Reading a nanobody interface on a LytTR-type domain

The target, an HTH LytTR-type domain-containing protein from Porphyromonas: MVVYKKSCHKEYMIVDFYDQICCLLGDSHRVYIIYNDFTVRSLPLSIEIAQEITRKFYFERINYYTIINTRYFQRVKSCRMLELKNGMKFKVSRRKWHLFKE

The starting binder, a 126-residue nanobody: QVQLVESGGGLVQAGDSLRLSCAASGRPVSEFDMGWFRQALGKEREFVAVITGGRGRRYYTDSVKGRFTISRDNAKNTVYLQMNSLKPEDTAVYYCARGDGGSGGAFPFQRAYDYWGQGTQVTVSS

Predicted starting complex, target first:
């Protein structure tokens, strides 16, 4: 678990066990962590920073707002749609689509 | 035309329970992501809970998980937030919101919701 300190110019991100995280949803200001038990945690950091932190843990950014845990990948569907094991569905950007469908 | 009317707020003591109601007009609430947000004085409005359209999957912010339960009654076209073991930190105006059907992964964002209620005050004293 990585602790994200918020004081001064230092920030600690709390990243629980990565196997409990289905996906992260965010923008330039805030990221929501979606856990496999349907808990949502909010962290005041950009999705770009979240992408860097999770890069080594089999997470993949699939569009502007979405990072998925590839361990929770279920299937792809028509029209560049990706489904996770928790039933959530996302549109995959054209640039990233090649990673999921051949 | 969609109207969302919250009710059930009030002043209670820590440890008490309240049930908030959100009566919706128009199309069935089961077709949409229906969410609860709250705003404490001097803070930004924050995500509390959602029941997703269709399947009715329920998500909660971590500070309320295990204490709050979102549900819906399709016959009454109403969404509920059962709040148990209330804490002073739960003090806020609670807003009901309706998304634009089948939101996928956008439900924690206020921008995913097109219609908002007027809010109901919940105050929890120690």
């Amino acid at each position: 678990m990585v602790v994200y300190k918020k004081s001064c110019h230092k920030e600690y991100m709390i990243v629980d066990f990565y196997d409990q995280i289905c996906c992260l949803l965010g923008d330039s200001h805030r990221v929501y962590i979606i856990y496999n038990d349907f808990t949502v945690r909010s962290l005041p950091l950009s999705i770009e920073i979240a992408q860097e932190i999770t890069r080594k843990f089999y997470f993949e950014r699939i569009n502007y707002y979405t990072i998925i845990n590839t361990r929770y990948f279920q299937r792809v569907k028509s029209c560049r749609m990706l489904e996770l094991k928790n039933g959530m569905k996302f549109k995959v950007s054209r640039r990233k689509w090649h990673l999921f469908k051949e | 035309q969609v109207q969302l009317v919250e009710s059930g707020g009030g002043l209670v003591q820590a440890g008490d329970s309240l049930r908030l109601s959100c009566a919706a007009s128009g199309r069935p609430v089961s077709e949409f992501d229906m969410g609860w947000f709250r705003q404490a004085l001097g803070k930004e409005r924050e995500f509390v809970a959602v029941i997703t359209g269709g399947r009715g999957r329920r998500y909660y912010t971590d500070s309320v998980k295990g204490r709050f339960t979102i549900s819906r009654d399709n016959a009454k076209n109403t969404v509920y937030l059962q709040m148990n073991s209330l804490k002073p930190e739960d003090t806020a105006v609670y807003y009901c919101a309706r998304g634009d059907g089948g939101s996928g992964g956008a439900f924690p964002f206020q921008r995913a919701y097109d219609y908002w209620g007027q809010g109901t005050q919940v105050t929890v004293s120690s």

Residues are numbered sequentially along each chain, without an antibody numbering scheme. All structures and outcomes here were computed, and none has been tested experimentally.

The site lay mostly on target strands. The binder's Y60 and D62 paired backbone to backbone with the target's F38–V40 stretch, while its F47, R57 and Y59 covered side chains there. Binder D62 and K65 formed salt bridges with target R41 and D37, respectively. From CDR3, F107, P108 and F109 met a largely hydrophobic patch including target L25, Y32, I34 and M88. Each mutant was built on and compared with the incumbent, the best design up to that point.

1. Carrying R58S/Y59L in CDR2, the binder was predicted to bind far more weakly than the starting design. No reliable pose emerged. R58 had only grazed target F38, whereas Y59 had rested against I34, F38 and V40. Losing that broad ring is a plausible cause, but the substitutions were not separated.

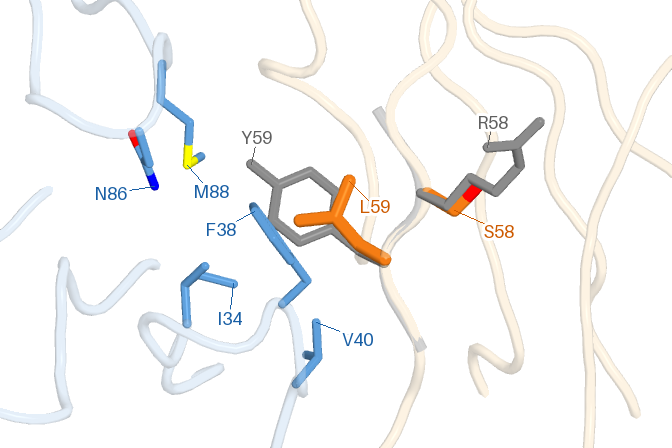
R58S/Y59L laid onto the earlier pose near target I34, F38 and V40, with old side chains gray, new ones orange and target residues blue. The close-ups each come from a single predicted structure, whose polar contacts are dashed; some don't hold up in repeat predictions, and the text doesn't count them.

2. The predicted bottom line on R58Y was poorer binding. Tyrosine, like arginine, only brushed target F38. Binder R57 gained a hydrogen bond to the target's N86 backbone and binder K65 settled against T39, so the contacts do not explain the decline.

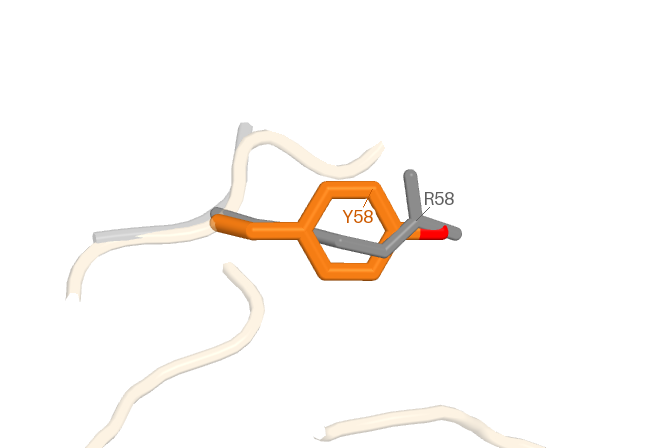
R58Y, with no target residue near enough to draw.

3. R111W in CDR3 was expected to raise affinity. Arginine had made no lasting contact, but tryptophan lay against target Y65, which binder F109 now reached too. The large indole probably offered that loop tyrosine a better surface than a flexible, charged chain had. This mutant became the incumbent.

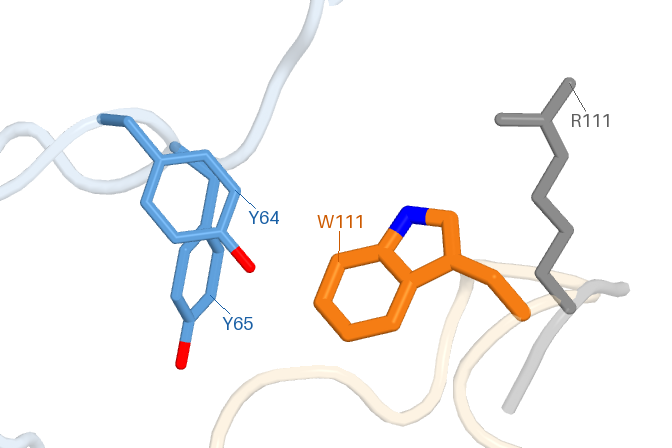
R111W beside target Y64 and Y65.

4. Versus the incumbent, A106Y was predicted to bind far worse. Alanine had touched target Y65, and with tyrosine the complex could not be modelled with confidence. Perhaps the loop, as it stood, could not place so large a ring.

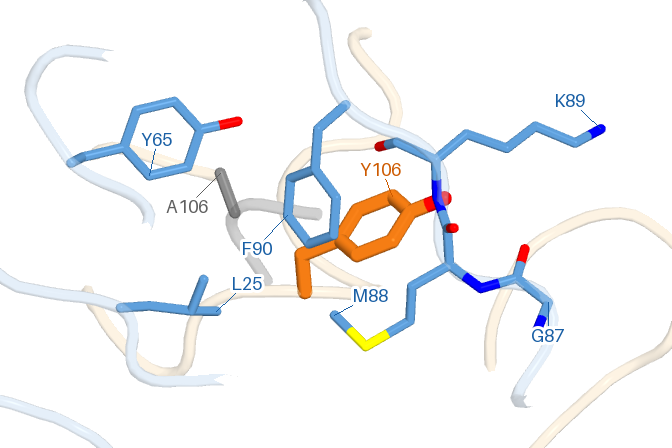
A106Y laid onto the earlier pose near target L25, Y65 and F90.

5. Following G105S/A106Y, the modelled binder held the target more strongly. Where glycine had only skimmed the surface, S105 hydrogen-bonded to the target's K89 backbone and leaned on F90. Y106 kept alanine's contact with target Y65, added L25 and F90, and hydrogen-bonded to N63 and T66, using both ring and hydroxyl. Binder F107 let go of M88, and F109 of Y65. Since A106Y alone had fared badly, replacing the flexible glycine apparently helped seat the tyrosine. The pair joined R111W in the incumbent.

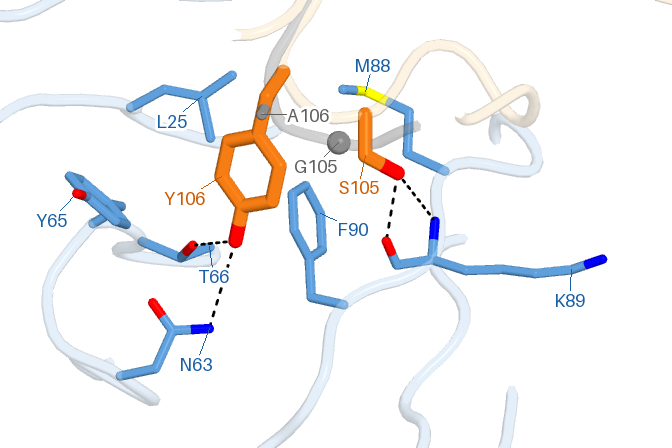
G105S/A106Y among target L25, N63, Y65, T66, K89 and F90.

6. With Y106G, the computed interaction was much weaker than the incumbent's. No dependable pose remained. Glycine could supply neither the ring's contacts nor the bonds to target N63 and T66, suggesting that S105 could not sustain the gain by itself.

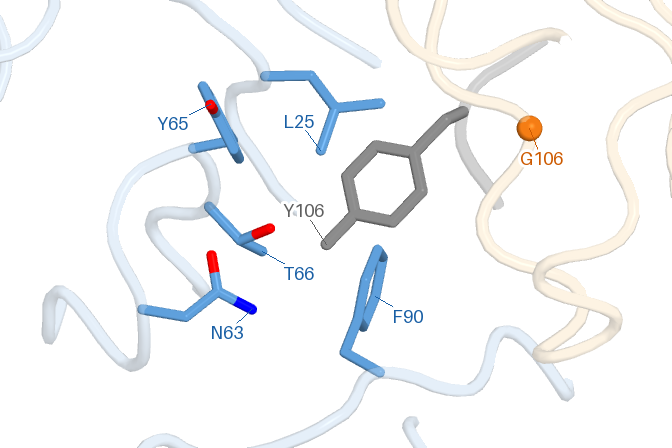
Y106G with target L25, N63, Y65, T66 and F90.

7. For S105Y, the prediction was essentially unchanged binding. Tyrosine gave up the hydrogen bond to the target's K89 backbone and instead lay along M88, K89 and F90. Added surface may have offset the lost bond. The incumbent kept serine.

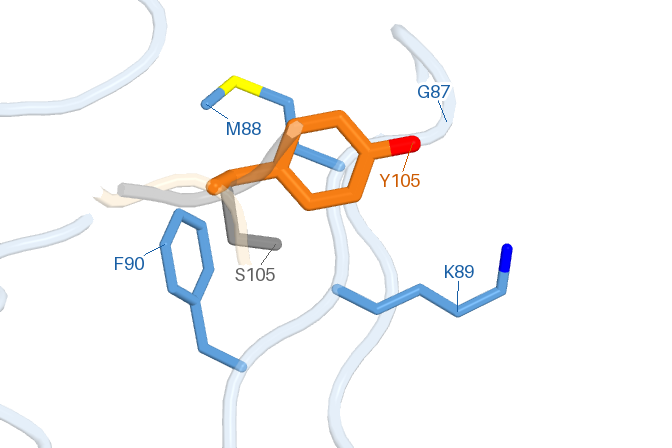
S105Y beside target M88, K89 and F90.

8. Y59K/Y106N was expected to lower affinity sharply. The binder took a different pose, in which neither new residue held a steady contact. Y59 had covered target I34, F38 and V40, and Y106 had covered L25, Y65 and F90. Lysine and asparagine seem poorly suited to such nonpolar surfaces, though their shares of the loss are unknown.

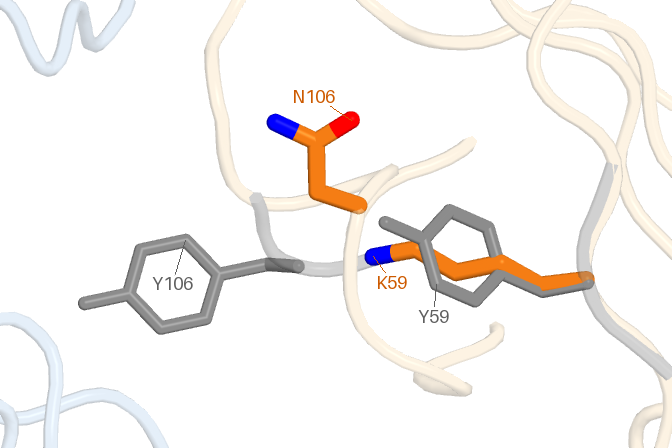
Y59K/Y106N with the old binder laid onto the new pose and no target residue within drawing range.

9. Against the incumbent, W111Y bound far worse in the prediction. Tryptophan had rested on target Y65, and the mutant yielded no trustworthy pose. Aromatic character alone was apparently insufficient, so the indole's size or shape may matter.

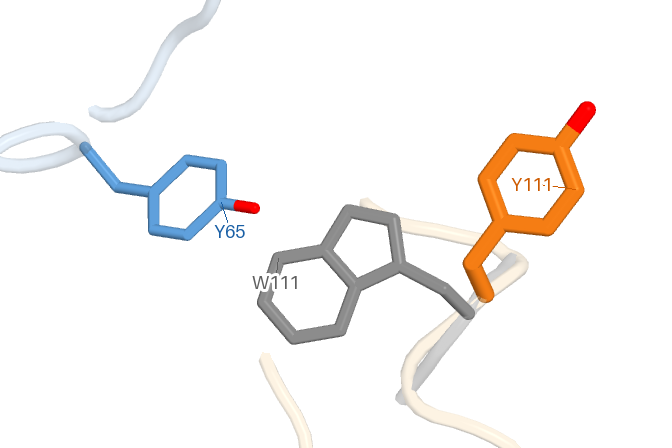
W111Y laid onto the earlier pose beside target Y65.

10. After S105V, the binder was predicted to bind about as strongly as before. Valine touched target M88 and F90 without serine's bond to K89. Three quite different side chains had now served equally, all contacting F90, which suggests that having a side chain here mattered more than the hydrogen bond. Serine stayed.

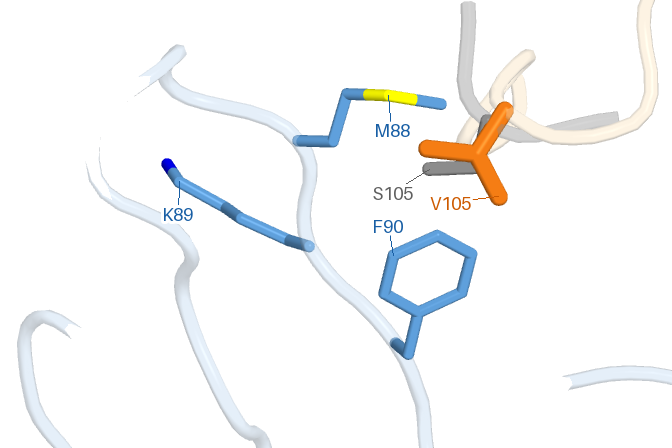
S105V beside target M88, K89 and F90.

11. Bearing F109S, the binder formed a weaker modelled interaction than the incumbent. Phenylalanine had lain across target L25, G26 and Y32, whereas serine touched and hydrogen-bonded to the loop residue D27. Binder P108 picked up target V40, but W111 lost Y65. An exposed hydrogen bond, competing with water, probably could not repay the lost aromatic contacts.

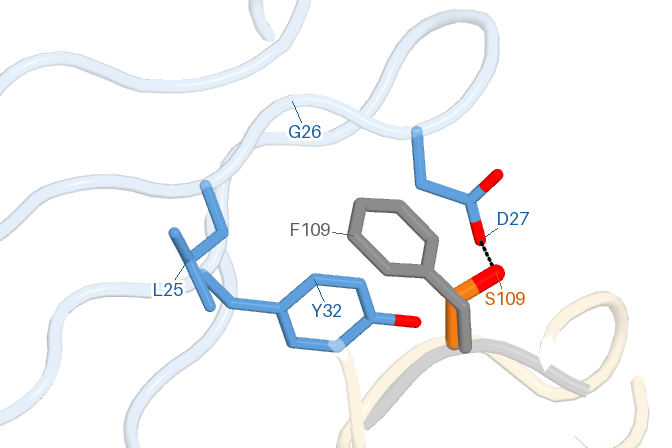
F109S with target L25, G26, D27 and Y32.

12. The computed verdict on F107P was much poorer binding. Phenylalanine had sat against target I34 and V40, and no credible pose was found with proline. Besides removing the aromatic ring, a second proline next to binder P108 may have constrained the loop unfavorably.

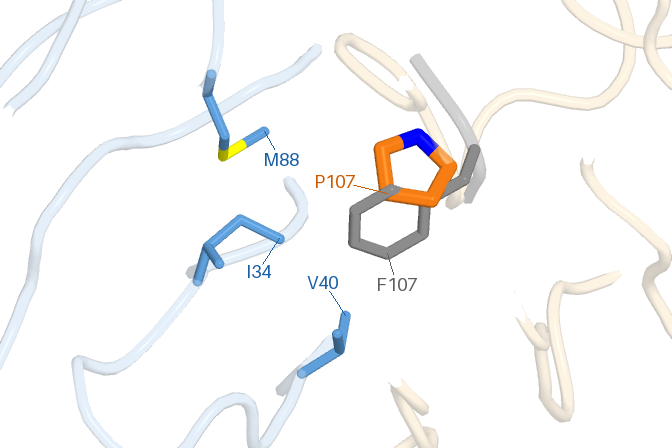
F107P near target I34, V40 and M88.

13. R58Y/F109Y was expected to reduce affinity greatly. Y58 again only grazed target F38. Y109 kept phenylalanine's contacts and added hydrogen bonds to the backbones of target L25 and G26, while binder D62 no longer leaned on R41. These changes hardly explain so large a drop. R58Y had been unfavorable in the starting design and F109Y was never tried alone, so the hydroxyl's effect is unresolved.

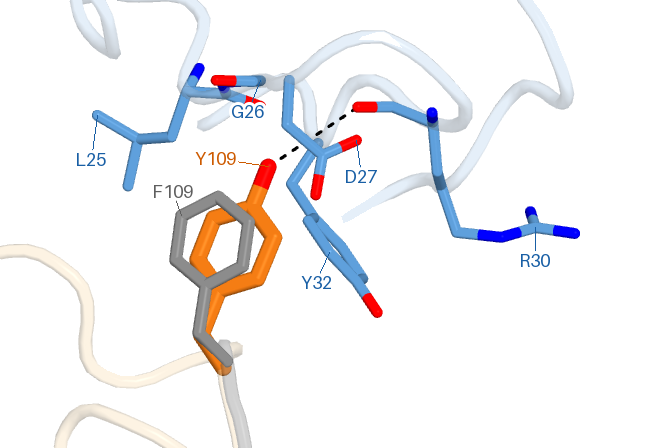
F109Y with target L25, G26, D27, R30 and Y32.

14. Compared with the incumbent, Y106I was predicted to bind far worse. The pose changed, and isoleucine found no stable partner. Hydrophobicity alone seemed unable to replace a flat ring against target L25, Y65 and F90 with a hydroxyl within reach of N63 and T66.

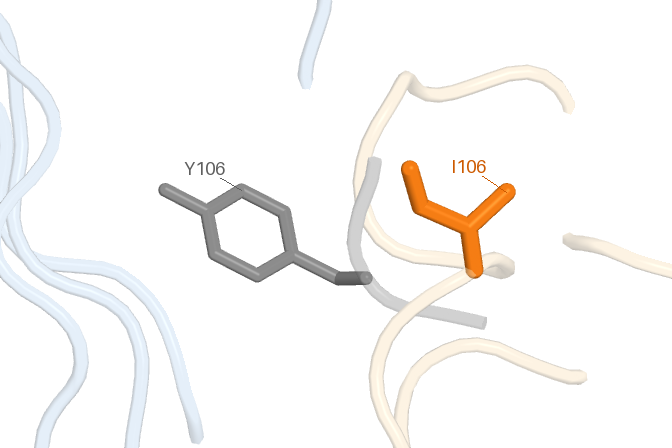
Y106I with the old binder laid onto the new pose and no target residue close enough to show.

15. Following F107I, modelled binding was much weaker. The mutant could not be placed reliably on the target. Isoleucine is nonpolar but shorter and branched, and its result, together with proline's, suggests that target I34 and V40 called for phenylalanine's reach and flat face.

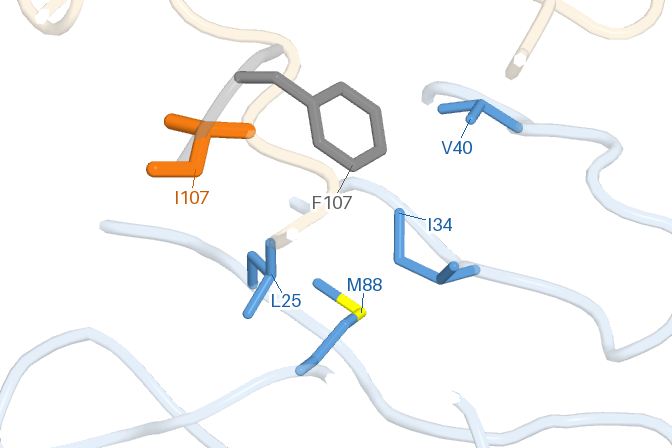
F107I laid onto the earlier pose near target L25, I34, V40 and M88.

16. Carrying Y106Q, the binder made a far weaker predicted interaction than the incumbent. The pose shifted, leaving glutamine without a persistent contact. Its amide could in principle bond to target N63 or T66, but polar groups probably needed the ring to hold them in position.

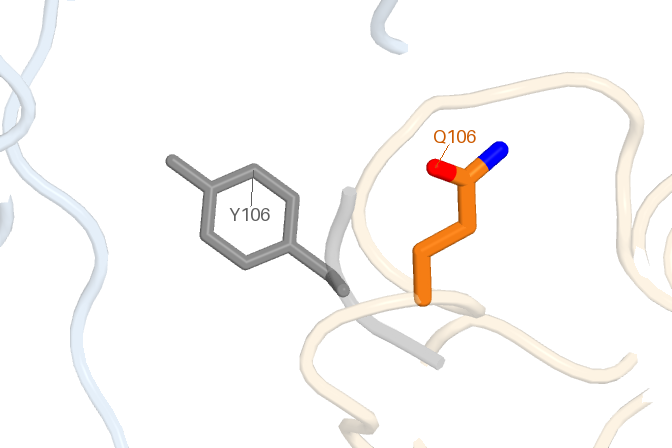
Y106Q with the old binder laid onto the new pose and no target residue near enough to draw.

17. The predicted bottom line on R57N was improved binding. Asparagine kept arginine's contact with target F38 and hydrogen-bonded to the N86 backbone. Binder R55 gained a salt bridge with target E83 and a contact with G87, and binder Y59 bonded to N86. The shorter side chain may have let CDR2 settle closer. That wider network is the likelier explanation, since R57 had bonded to the same backbone in mutant 2 without a net gain. R57N entered the incumbent.

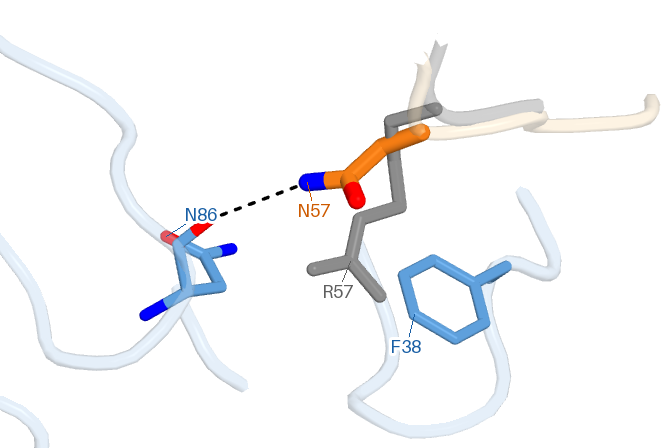
R57N with target F38 and N86.

The best design overall carried R57N/G105S/A106Y/R111W. It had a confidently modelled interface and was predicted to bind far better than the start.

Its sequence: QVQLVESGGGLVQAGDSLRLSCAASGRPVSEFDMGWFRQALGKEREFVAVITGGRGNRYYTDSVKGRFTISRDNAKNTVYLQMNSLKPEDTAVYYCARGDGGSGSYFPFQWAYDYWGQGTQVTVSS

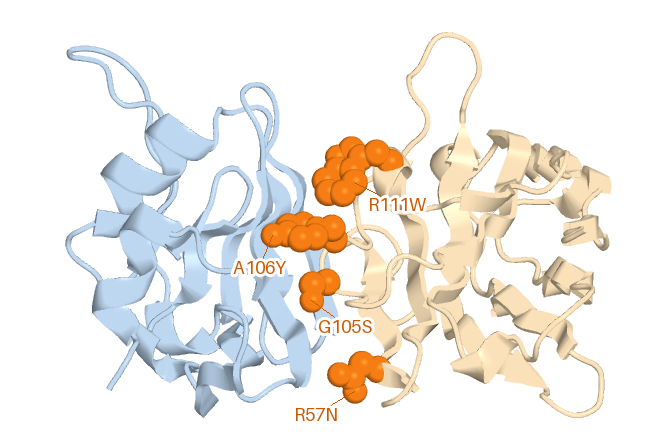
The whole final complex, with the target pale blue, the binder pale orange and the side chains that differ from the start as orange spheres.

On this target, the predictions favor a binder that surrounds backbone strand pairing with well-fitted aromatic rings. In CDR3, they favor Y106 against target L25, Y65 and F90 with bonds to N63 and T66, F107 against I34 and V40, F109 against L25, G26 and Y32, and W111 against Y65. With Y106 present, binder position 105 accepted serine, valine or tyrosine, but glycine should be avoided.

In CDR2, they favor a short, neutral amide at 57 beside target F38 and N86, with R55 reaching target E83. Retaining R58 and Y59 is prudent, although Y59 was only ever changed alongside another residue. The framework's pairing through Y60 and D62, and its K65 salt bridge to target D37, remained in the best design but were never tested by substitution.

The predictions disfavor trading the CDR3 rings for smaller, aliphatic or polar side chains, even tyrosine for tryptophan at 111. Extra hydrogen bonds did not reliably signal stronger predicted binding, and they looked most useful where the nonpolar contacts stayed in place.